Researcher: The surface to be covered is a patch of strands and loops on bacterial single-stranded DNA-binding protein, and the binder is a 93-residue helical minibinder.

Target: MVALNKVLMAGNLADDPELRATSGGAMVCEFTVALNRSYRSKQSEERVEEVAFVDVVAWGRTAEVSAEYLKKGRAVLVEGRLTQSRWESPEGKKMSRLRVTAESVQFMSPARATGADPEGGPAEGELPFAGRKLRGPGEGQGEE

Starting binder: GYSEKLKELIEQYYPLKEVYNKYKAEAAKETDPELKALLEEMLASIEKQLAAMEKAIENGGKGMTDQELYDLAEMAAYLKEEFELKYENKIQQ

Backbone model:
Amino acid sequence: MVALNKVLMAGNLADDPELRATSGGAMVCEFTVALNRSYRSKQSEERVEEVAFVDVVAWGRTAEVSAEYLKKGRAVLVEGRLTQSRWESPEGKKMSRLRVTAESVQFMSPARATGADPEGGPAEGELPFAGRKLRGPGEGQGEE
Amino acid sequence: GYSEKLKELIEQYYPLKEVYNKYKAEAAKETDPELKALLEEMLASIEKQLAAMEKAIENGGKGMTDQELYDLAEMAAYLKEEFELKYENKIQQ
């Protein structure tokens, strides 16, 4: 049986992340990534813009780090897998949806041709922009 | 009586318990000290999770919100999958 389930995506947080603990003490963090796509239609020659909102769940240390460094609008690279979330509606109907379970979350920096290391902060060598100003998605979003 | 979230918790409990028992037996037979240590560390995490689930199931989820029951069940599903992935990756090396 063939089984491959990998997701790699980069986008911007739609809202601040939500962090909470399970009763067993494990951390869970939920956030939504906006994936923008822009292209020129061959028929109309007009620029078409599309957005997909993808829900992400992170567990344990990944949850803690995500909640600490992510804010609405922050650029993020997520590697993970699709998982199916199931629940029952108040009317008793069985519901389901897909989410991405994060295996890796990397915080992206604005493009910059400096070569300078990030200033201060723990593990910022692996997290490029803890404590830096972002040239946020609103400033550069229209270029793609 | 059970809530729908408590039923989902019970449904996640038994598969995780089965994984725990299987790999506890594997750890007992393992002779590579690095792999044995990895198995024991991962089993300790699952054991802690199972204990929390057992407590919730035993008291019928009393004092827990639907979100808390849901998160507890979802953590079980995550641990089962994560453990199998980590163990499979290690034995391929």
């Amino acid at each position: 049986m063939v089984a491959l389930n990998k997701v790699l995506m980069a986008g911007n947080l739609a809202d601040d992340p939500e962090l909470r603990a399970t009763s067993g003490g494990a951390m869970v963090c939920e956030f939504t990534v906006a994936l923008n796509r822009s292209y020129r239609s061959k028929q109309s020659e007009e620029r078409v813009e599309e957005v997909a909102f993808v829900d992400v769940v992170a567990w344990g240390r990944t949850a803690e780090v995500s909640a600490e460094y992510l804010k609405k609008g922050r650029a993020v690279l997520v590697e993970g897998r699709l998982t199916q979330s199931r629940w029952e509606s108040p009317e008793g109907k069985k519901m389901s949806r897909l989410r991405v379970t994060a295996e890796s979350v990397q915080f992206m920096s604005p493009a910059r041709a400096t070569g300078a290391d990030p200033e201060g902060g723990p593990a910022e060598g692996e997290l490029p922009f803890a404590g830096r100003k972002l040239r946020g998605p609103g400033e550069g979003q229209g270029e793609e | 009586g059970y809530s729908e979230k408590l039923k989902e918790l019970i449904e996640q409990y038994y598969p995780l318990k089965e994984v725990y028992n299987k790999y506890k037996a594997e750890a007992a037979k393992e002779t590579d000290p690095e792999l044995k240590a990895l198995l024991e560390e991962m089993l300790a995490s699952i054991e802690k999770q199972l204990a929390a689930m057992e407590k919730a199931i035993e008291n019928g989820g009393k004092g827990m919100t639907d979100q808390e029951l849901y998160d507890l069940a979802e953590m079980a599903a995550y641990l089962k999958e994560e453990f199998e992935l980590k163990y499979e990756n290690k034995i391929q090396q």

What holds them together?

Modeller: Mostly the binder's third helix. Its D71, E74 and E81 form salt bridges with target R20, R99 and R81, while its M75 and Y78 lie against target W59. All structures and binding effects here are computed, not measured.

Researcher: Each variant starts from the best binder so far, the parent sequence. Does D71->N + L72->I + E81->R hold the target more firmly?

Modeller: No, far less firmly, by prediction. No reliable pose emerges. Two acids that paired with target R20 and R81 are gone, and one becomes positive, which probably matters more than the change at binder position 72.

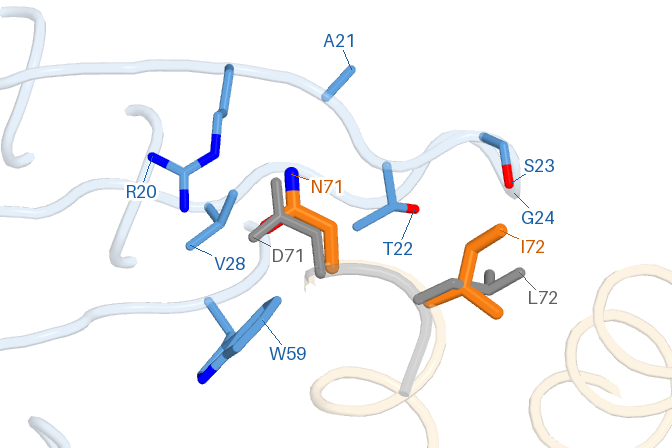
D71->N + L72->I on the earlier pose near target R20 and T22, with old side chains gray, new ones orange and target residues blue. These views use one predicted model apiece and draw its polar contacts as dashes; the text follows the consensus of the predictions, so the two can differ.

Researcher: Does Q49->N + M75->A weaken or strengthen the grip?

Modeller: It strengthens the predicted grip, and this becomes the parent sequence. Binder A75 still meets target W59 but no longer reaches A26, while N49, in helix 2, brushes target T22 and G24. Alanine may relieve crowding, though neither replacement is isolated.

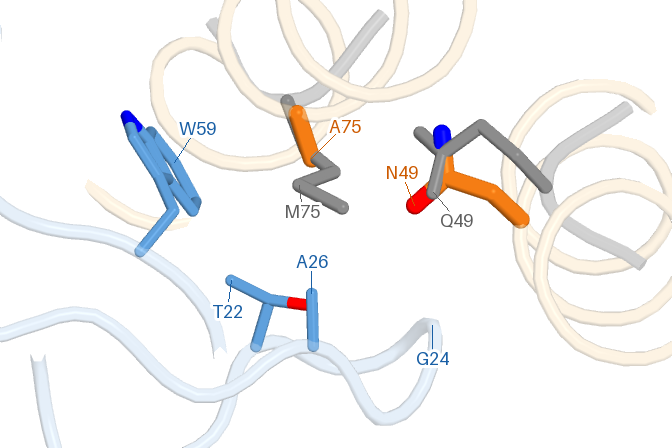
M75->A + Q49->N beside target T22, G24, A26 and W59.

Researcher: Is E4->Q + A52->I + Y78->R worth synthesizing for tighter binding?

Modeller: No, it is predicted to bind far worse, with no dependable pose. Arginine replaces a ring that rested on target W59 and brings positive charge to an arginine-rich surface. Isoleucine might also crowd the target's S23 and G24.

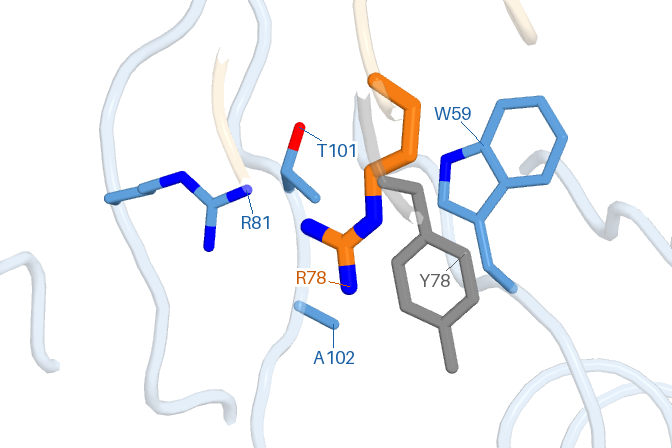
Y78->R near target W59, R81 and T101.

Researcher: Does E4->N + Y78->S favour binding or disfavour it?

Modeller: It disfavours binding in the model. The binder shifts, its position 4 leaves target E88, and its Q67 leaves target R20. Serine still touches target W59, but presumably covers less of it than tyrosine does.

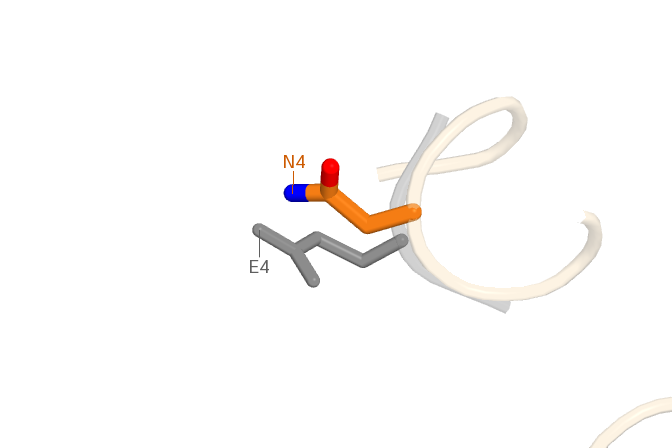
E4->N, with the old binder laid onto the new pose.

Researcher: Does D66->I + Y70->M leave the target more firmly bound?

Modeller: Yes, the prediction is firmer binding, and both replacements carry forward. In the parent sequence, D66 has no stable contact and Y70 hydrogen-bonds to target R99. Now isoleucine and methionine both settle against target W87, whose broad ring plausibly suits these nonpolar side chains.

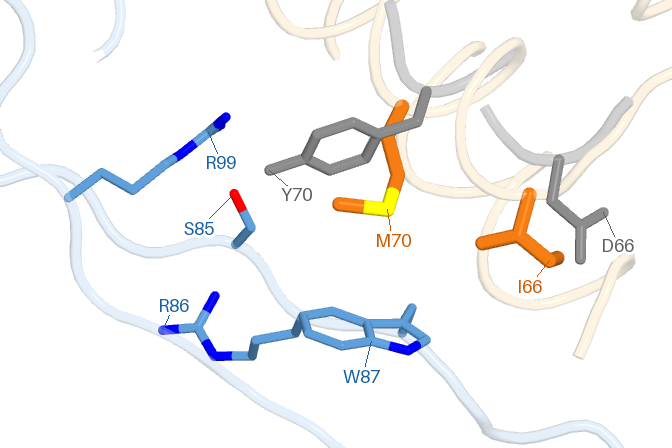
Y70->M + D66->I near target W87 and R99.

Researcher: Is the grip weaker or stronger with N49->I + Y78->G?

Modeller: Much weaker, as computed, and the binder cannot be placed reliably. Glycine removes the ring lying on target W59 and G60 and tends to destabilize helices. That seems a likelier cause than losing binder N49's glancing contacts.

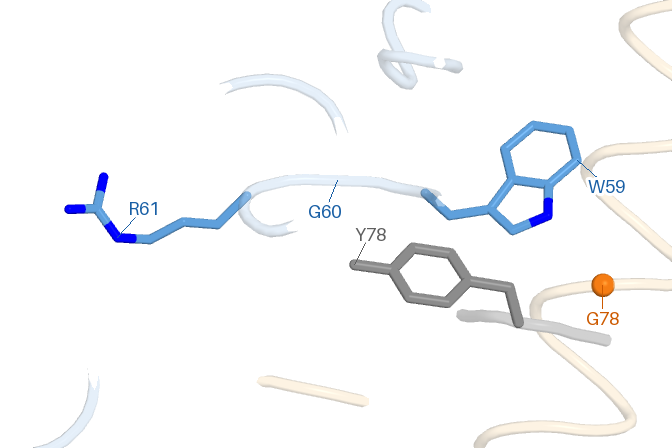
Y78->G beside target W59, G60 and R61.

Researcher: Would E8->Q + A27->L be worth making?

Modeller: Probably not; predicted binding looks unchanged, so the parent sequence stays. Both sites are in helix 1. Position 8 only grazes target R86 with either side chain, and position 27 has no steady contact.

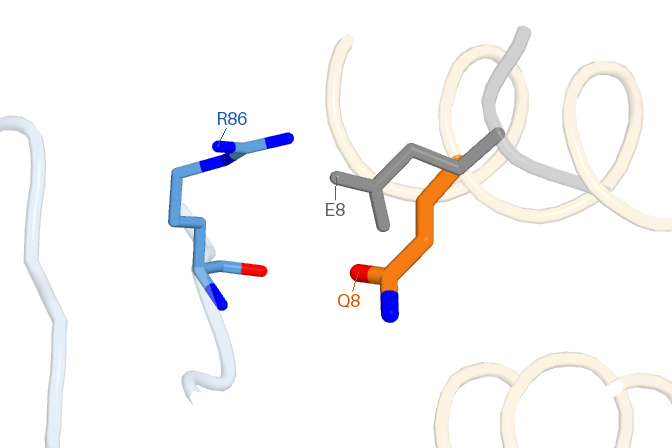
E8->Q beside target R86.

Researcher: Is binding favoured or disfavoured by E8->Q + V19->S?

Modeller: Neither, the prediction suggests, and the pair is not kept. Binder Q8 now hydrogen-bonds to the backbone of target R86, without evident net benefit. Binder position 19 stays off the interface.

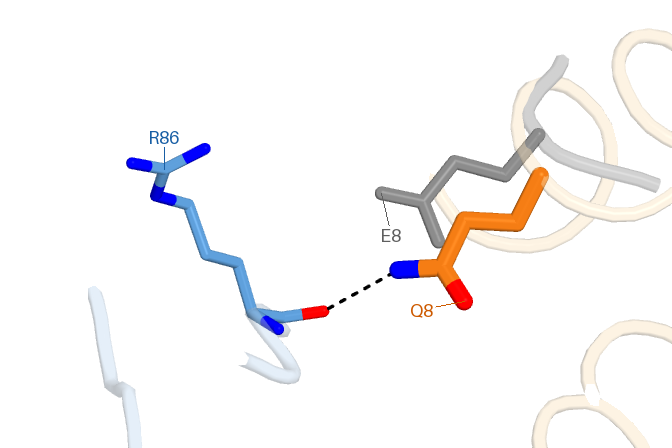
E8->Q in this variant, with target R86.

Researcher: Does M70->Y + E81->D bind more firmly than the parent sequence?

Modeller: No, far less firmly in the model. Tyrosine lies against target R86 instead of W87, and binder I66 loses W87 too. Binder K5 loses its hydrogen bond to target R86. Aspartate, one carbon shorter than glutamate, apparently cannot sustain the salt bridge to target R81. Either replacement could be responsible.

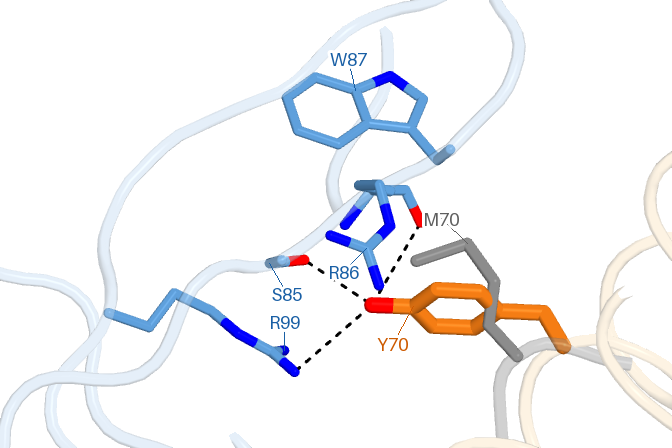
M70->Y near target S85, R86, W87 and R99.

Researcher: Does L72->K + E81->L loosen or tighten the hold?

Modeller: It loosens the predicted hold greatly, leaving no trustworthy pose. Leucine cannot form a salt bridge with target R81, and lysine puts a charge where binder L72 skimmed the target loop at S23 and G24.

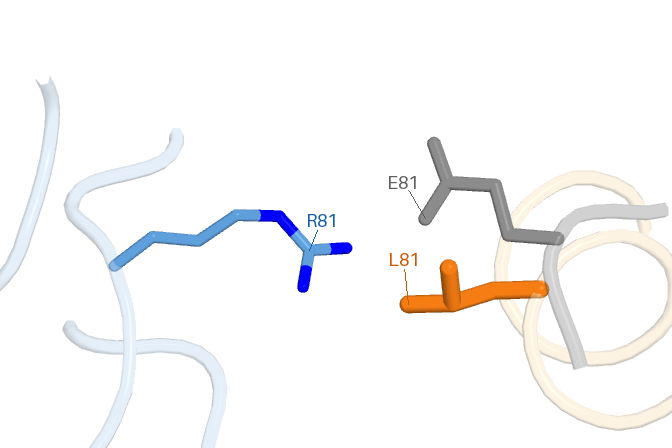
E81->L laid onto the earlier pose, beside target R81.

Researcher: For tighter binding, should I synthesize M70->W + D71->E + A75->I?

Modeller: No, it is expected to bind far worse. All three side chains grow, at sites facing target W87, R20 and W59 respectively. Crowding is plausible, but there is no reliable pose to confirm it.

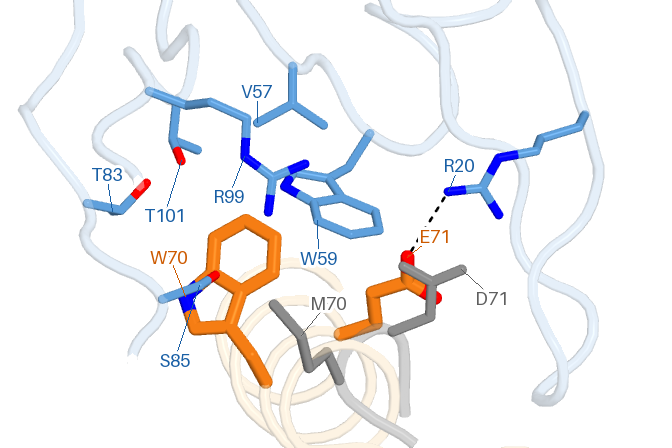
M70->W + D71->E near target R20, W59, S85 and R99.

Researcher: Does K5->R + L72->G work for binding or against it?

Modeller: Strongly against, by prediction. Arginine keeps lysine's hydrogen bond to the backbone of target R86, but the pose moves and binder positions 5, 66 and 70 all lose target W87. Glycine gives up the light loop contact and may unsettle helix 3.

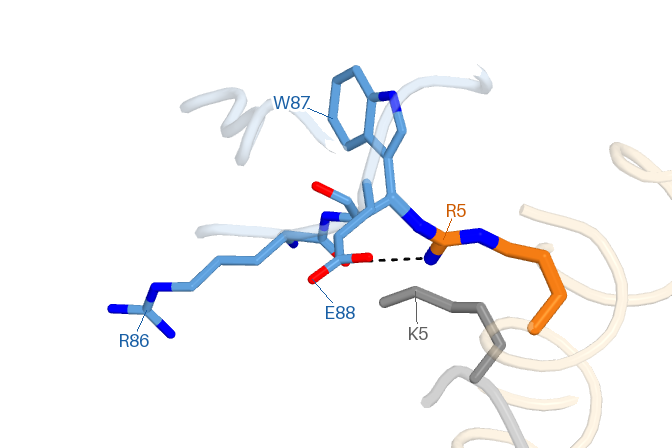
K5->R beside target R86, W87 and E88.

Researcher: Is the target held more firmly with K5->L + E8->Q + F83->N?

Modeller: Yes, more firmly as modelled, making this the parent sequence. Binder L5 rests on target W87, while binder Q8 supplies the hydrogen bond to target R86's backbone that K5 made. Dividing lysine's two jobs between a nonpolar and a polar residue may help. Binder position 83 makes no steady contact, though it could contribute indirectly.

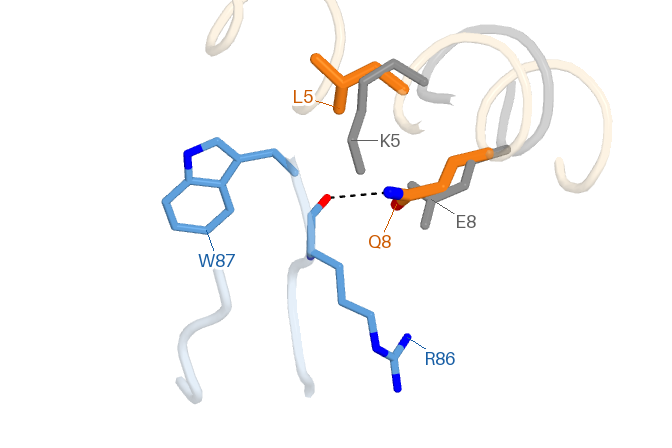
K5->L + E8->Q with target R86 and W87.

Researcher: Does E4->Y + D71->V + L72->A strengthen or weaken the grip?

Modeller: It weakens the computed grip sharply. Tyrosine adds contacts with target R86 and W87, but valine cannot keep the salt bridge to target R20, and binder Q67 loses that arginine too. Alanine no longer reaches the target loop. The losses apparently outweigh the gains.

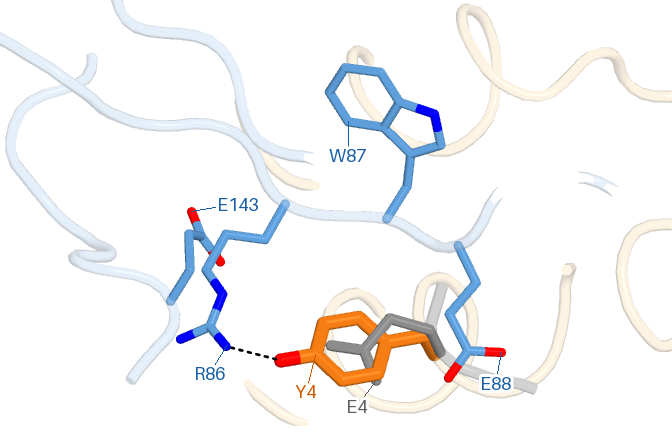
E4->Y near target R86, W87 and E88.

Researcher: Does E4->D + Q67->R merit synthesis as a tighter binder?

Modeller: No, predicted binding is worse. Aspartate gains a salt bridge with target K94 but sits near the like-charged target E88. Arginine replaces a neutral neighbour of target R20 with a positive one. Repulsion at either site could explain it.

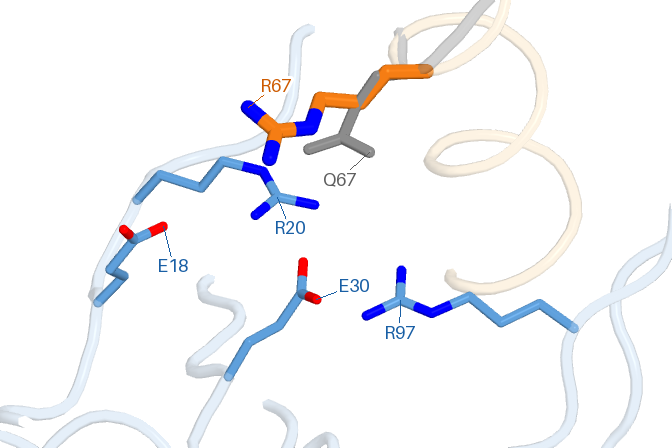
Q67->R among target E18, R20, E30 and R97.

Researcher: Does Q8->L + I66->V favour or disfavour binding?

Modeller: It disfavours it, according to the prediction. Leucine's side chain cannot hydrogen-bond to the backbone of target R86. Valine still meets target W87, but offers less nonpolar surface than isoleucine. Both may contribute.

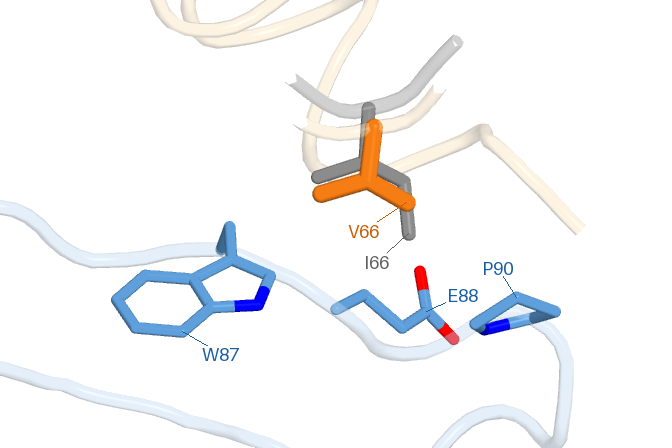
I66->V near target W87, E88 and P90.

Researcher: Does K48->R + Q67->L give a firmer hold than the parent sequence?

Modeller: No, the modelled hold is less firm. Binder K48, in helix 2, lies against target G24 and G25, whereas arginine only grazes G24. Leucine remains against target R20, but may suit that charged neighbour less than polar glutamine does.

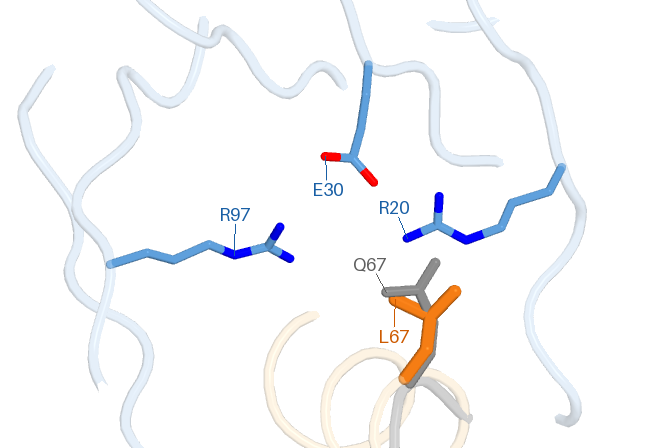
Q67->L near target R20, E30 and R97.

Researcher: Is the grip strengthened or weakened by Q67->N + A75->V?

Modeller: Greatly weakened, in the prediction. The shorter asparagine loses target R20. Valine touches target A26 as well as W59, as the original methionine did, which suggests extra bulk is unwelcome here.

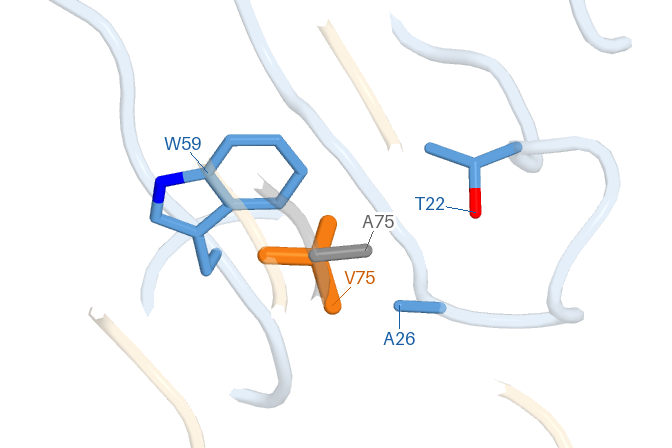
A75->V beside target T22, A26 and W59.

Researcher: Is A75->M + Y78->L worth making for tighter binding?

Modeller: No, expected binding is far worse. Methionine reaches target A26 again, while leucine keeps target W59 but loses G60. Binder E4 also loses target E88. Crowding at position 75, the missing ring at 78, or both could be the cause.

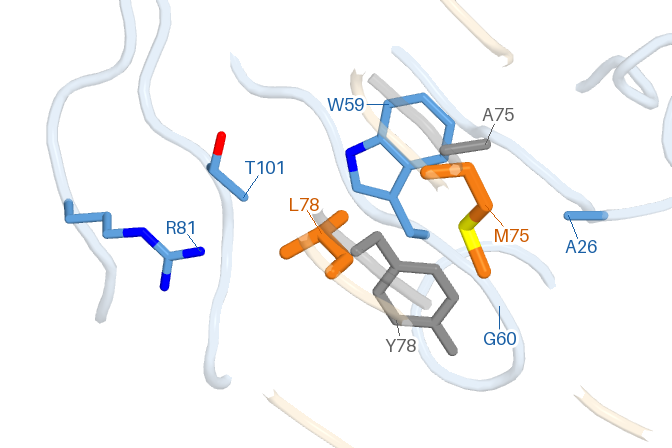
A75->M + Y78->L near target A26, W59 and G60.

Researcher: Which design comes out best overall?

Modeller: The one carrying K5->L + E8->Q + Q49->N + D66->I + Y70->M + M75->A + F83->N. It is predicted to bind far better than the start, with a confidently modelled interface.

Final binder: GYSELLKQLIEQYYPLKEVYNKYKAEAAKETDPELKALLEEMLASIEKNLAAMEKAIENGGKGMTIQELMDLAEAAAYLKEENELKYENKIQQ

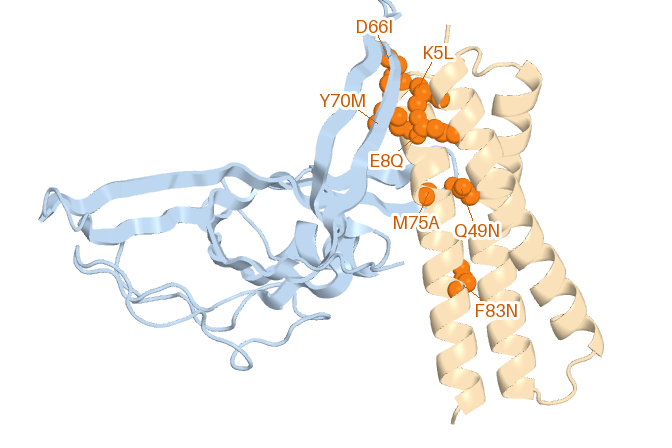
The final complex, with the target pale blue, the binder pale orange and side chains that differ from the start as orange spheres.

Researcher: What does this target want from a binder?

Modeller: The predictions favour acids facing its arginines and close cover for its two interface tryptophans, although replacements come in groups, so individual roles are inferred. Binder D71, E74 and E81 pair with target R20, R99 and R81, and neutral Q67 also lies against R20. Target W59 is best served by small A75 beside aromatic Y78 on the binder, and target W87 by the binder's nonpolar L5, I66 and M70. At the edges, binder Q8 bonds to the backbone of target R86, E4 meets target E88, and K48 covers target G24 and G25.

The predictions argue against removing or resizing the acids at binder positions 71 and 81, enlarging A75, losing the ring at 78, or putting positive charge at 67. Every variant that replaces L72 also fares far worse, which its light contacts do not explain and the accompanying replacements might. Extra contacts elsewhere appear to be a poor trade for a salt bridge or the packing around either tryptophan.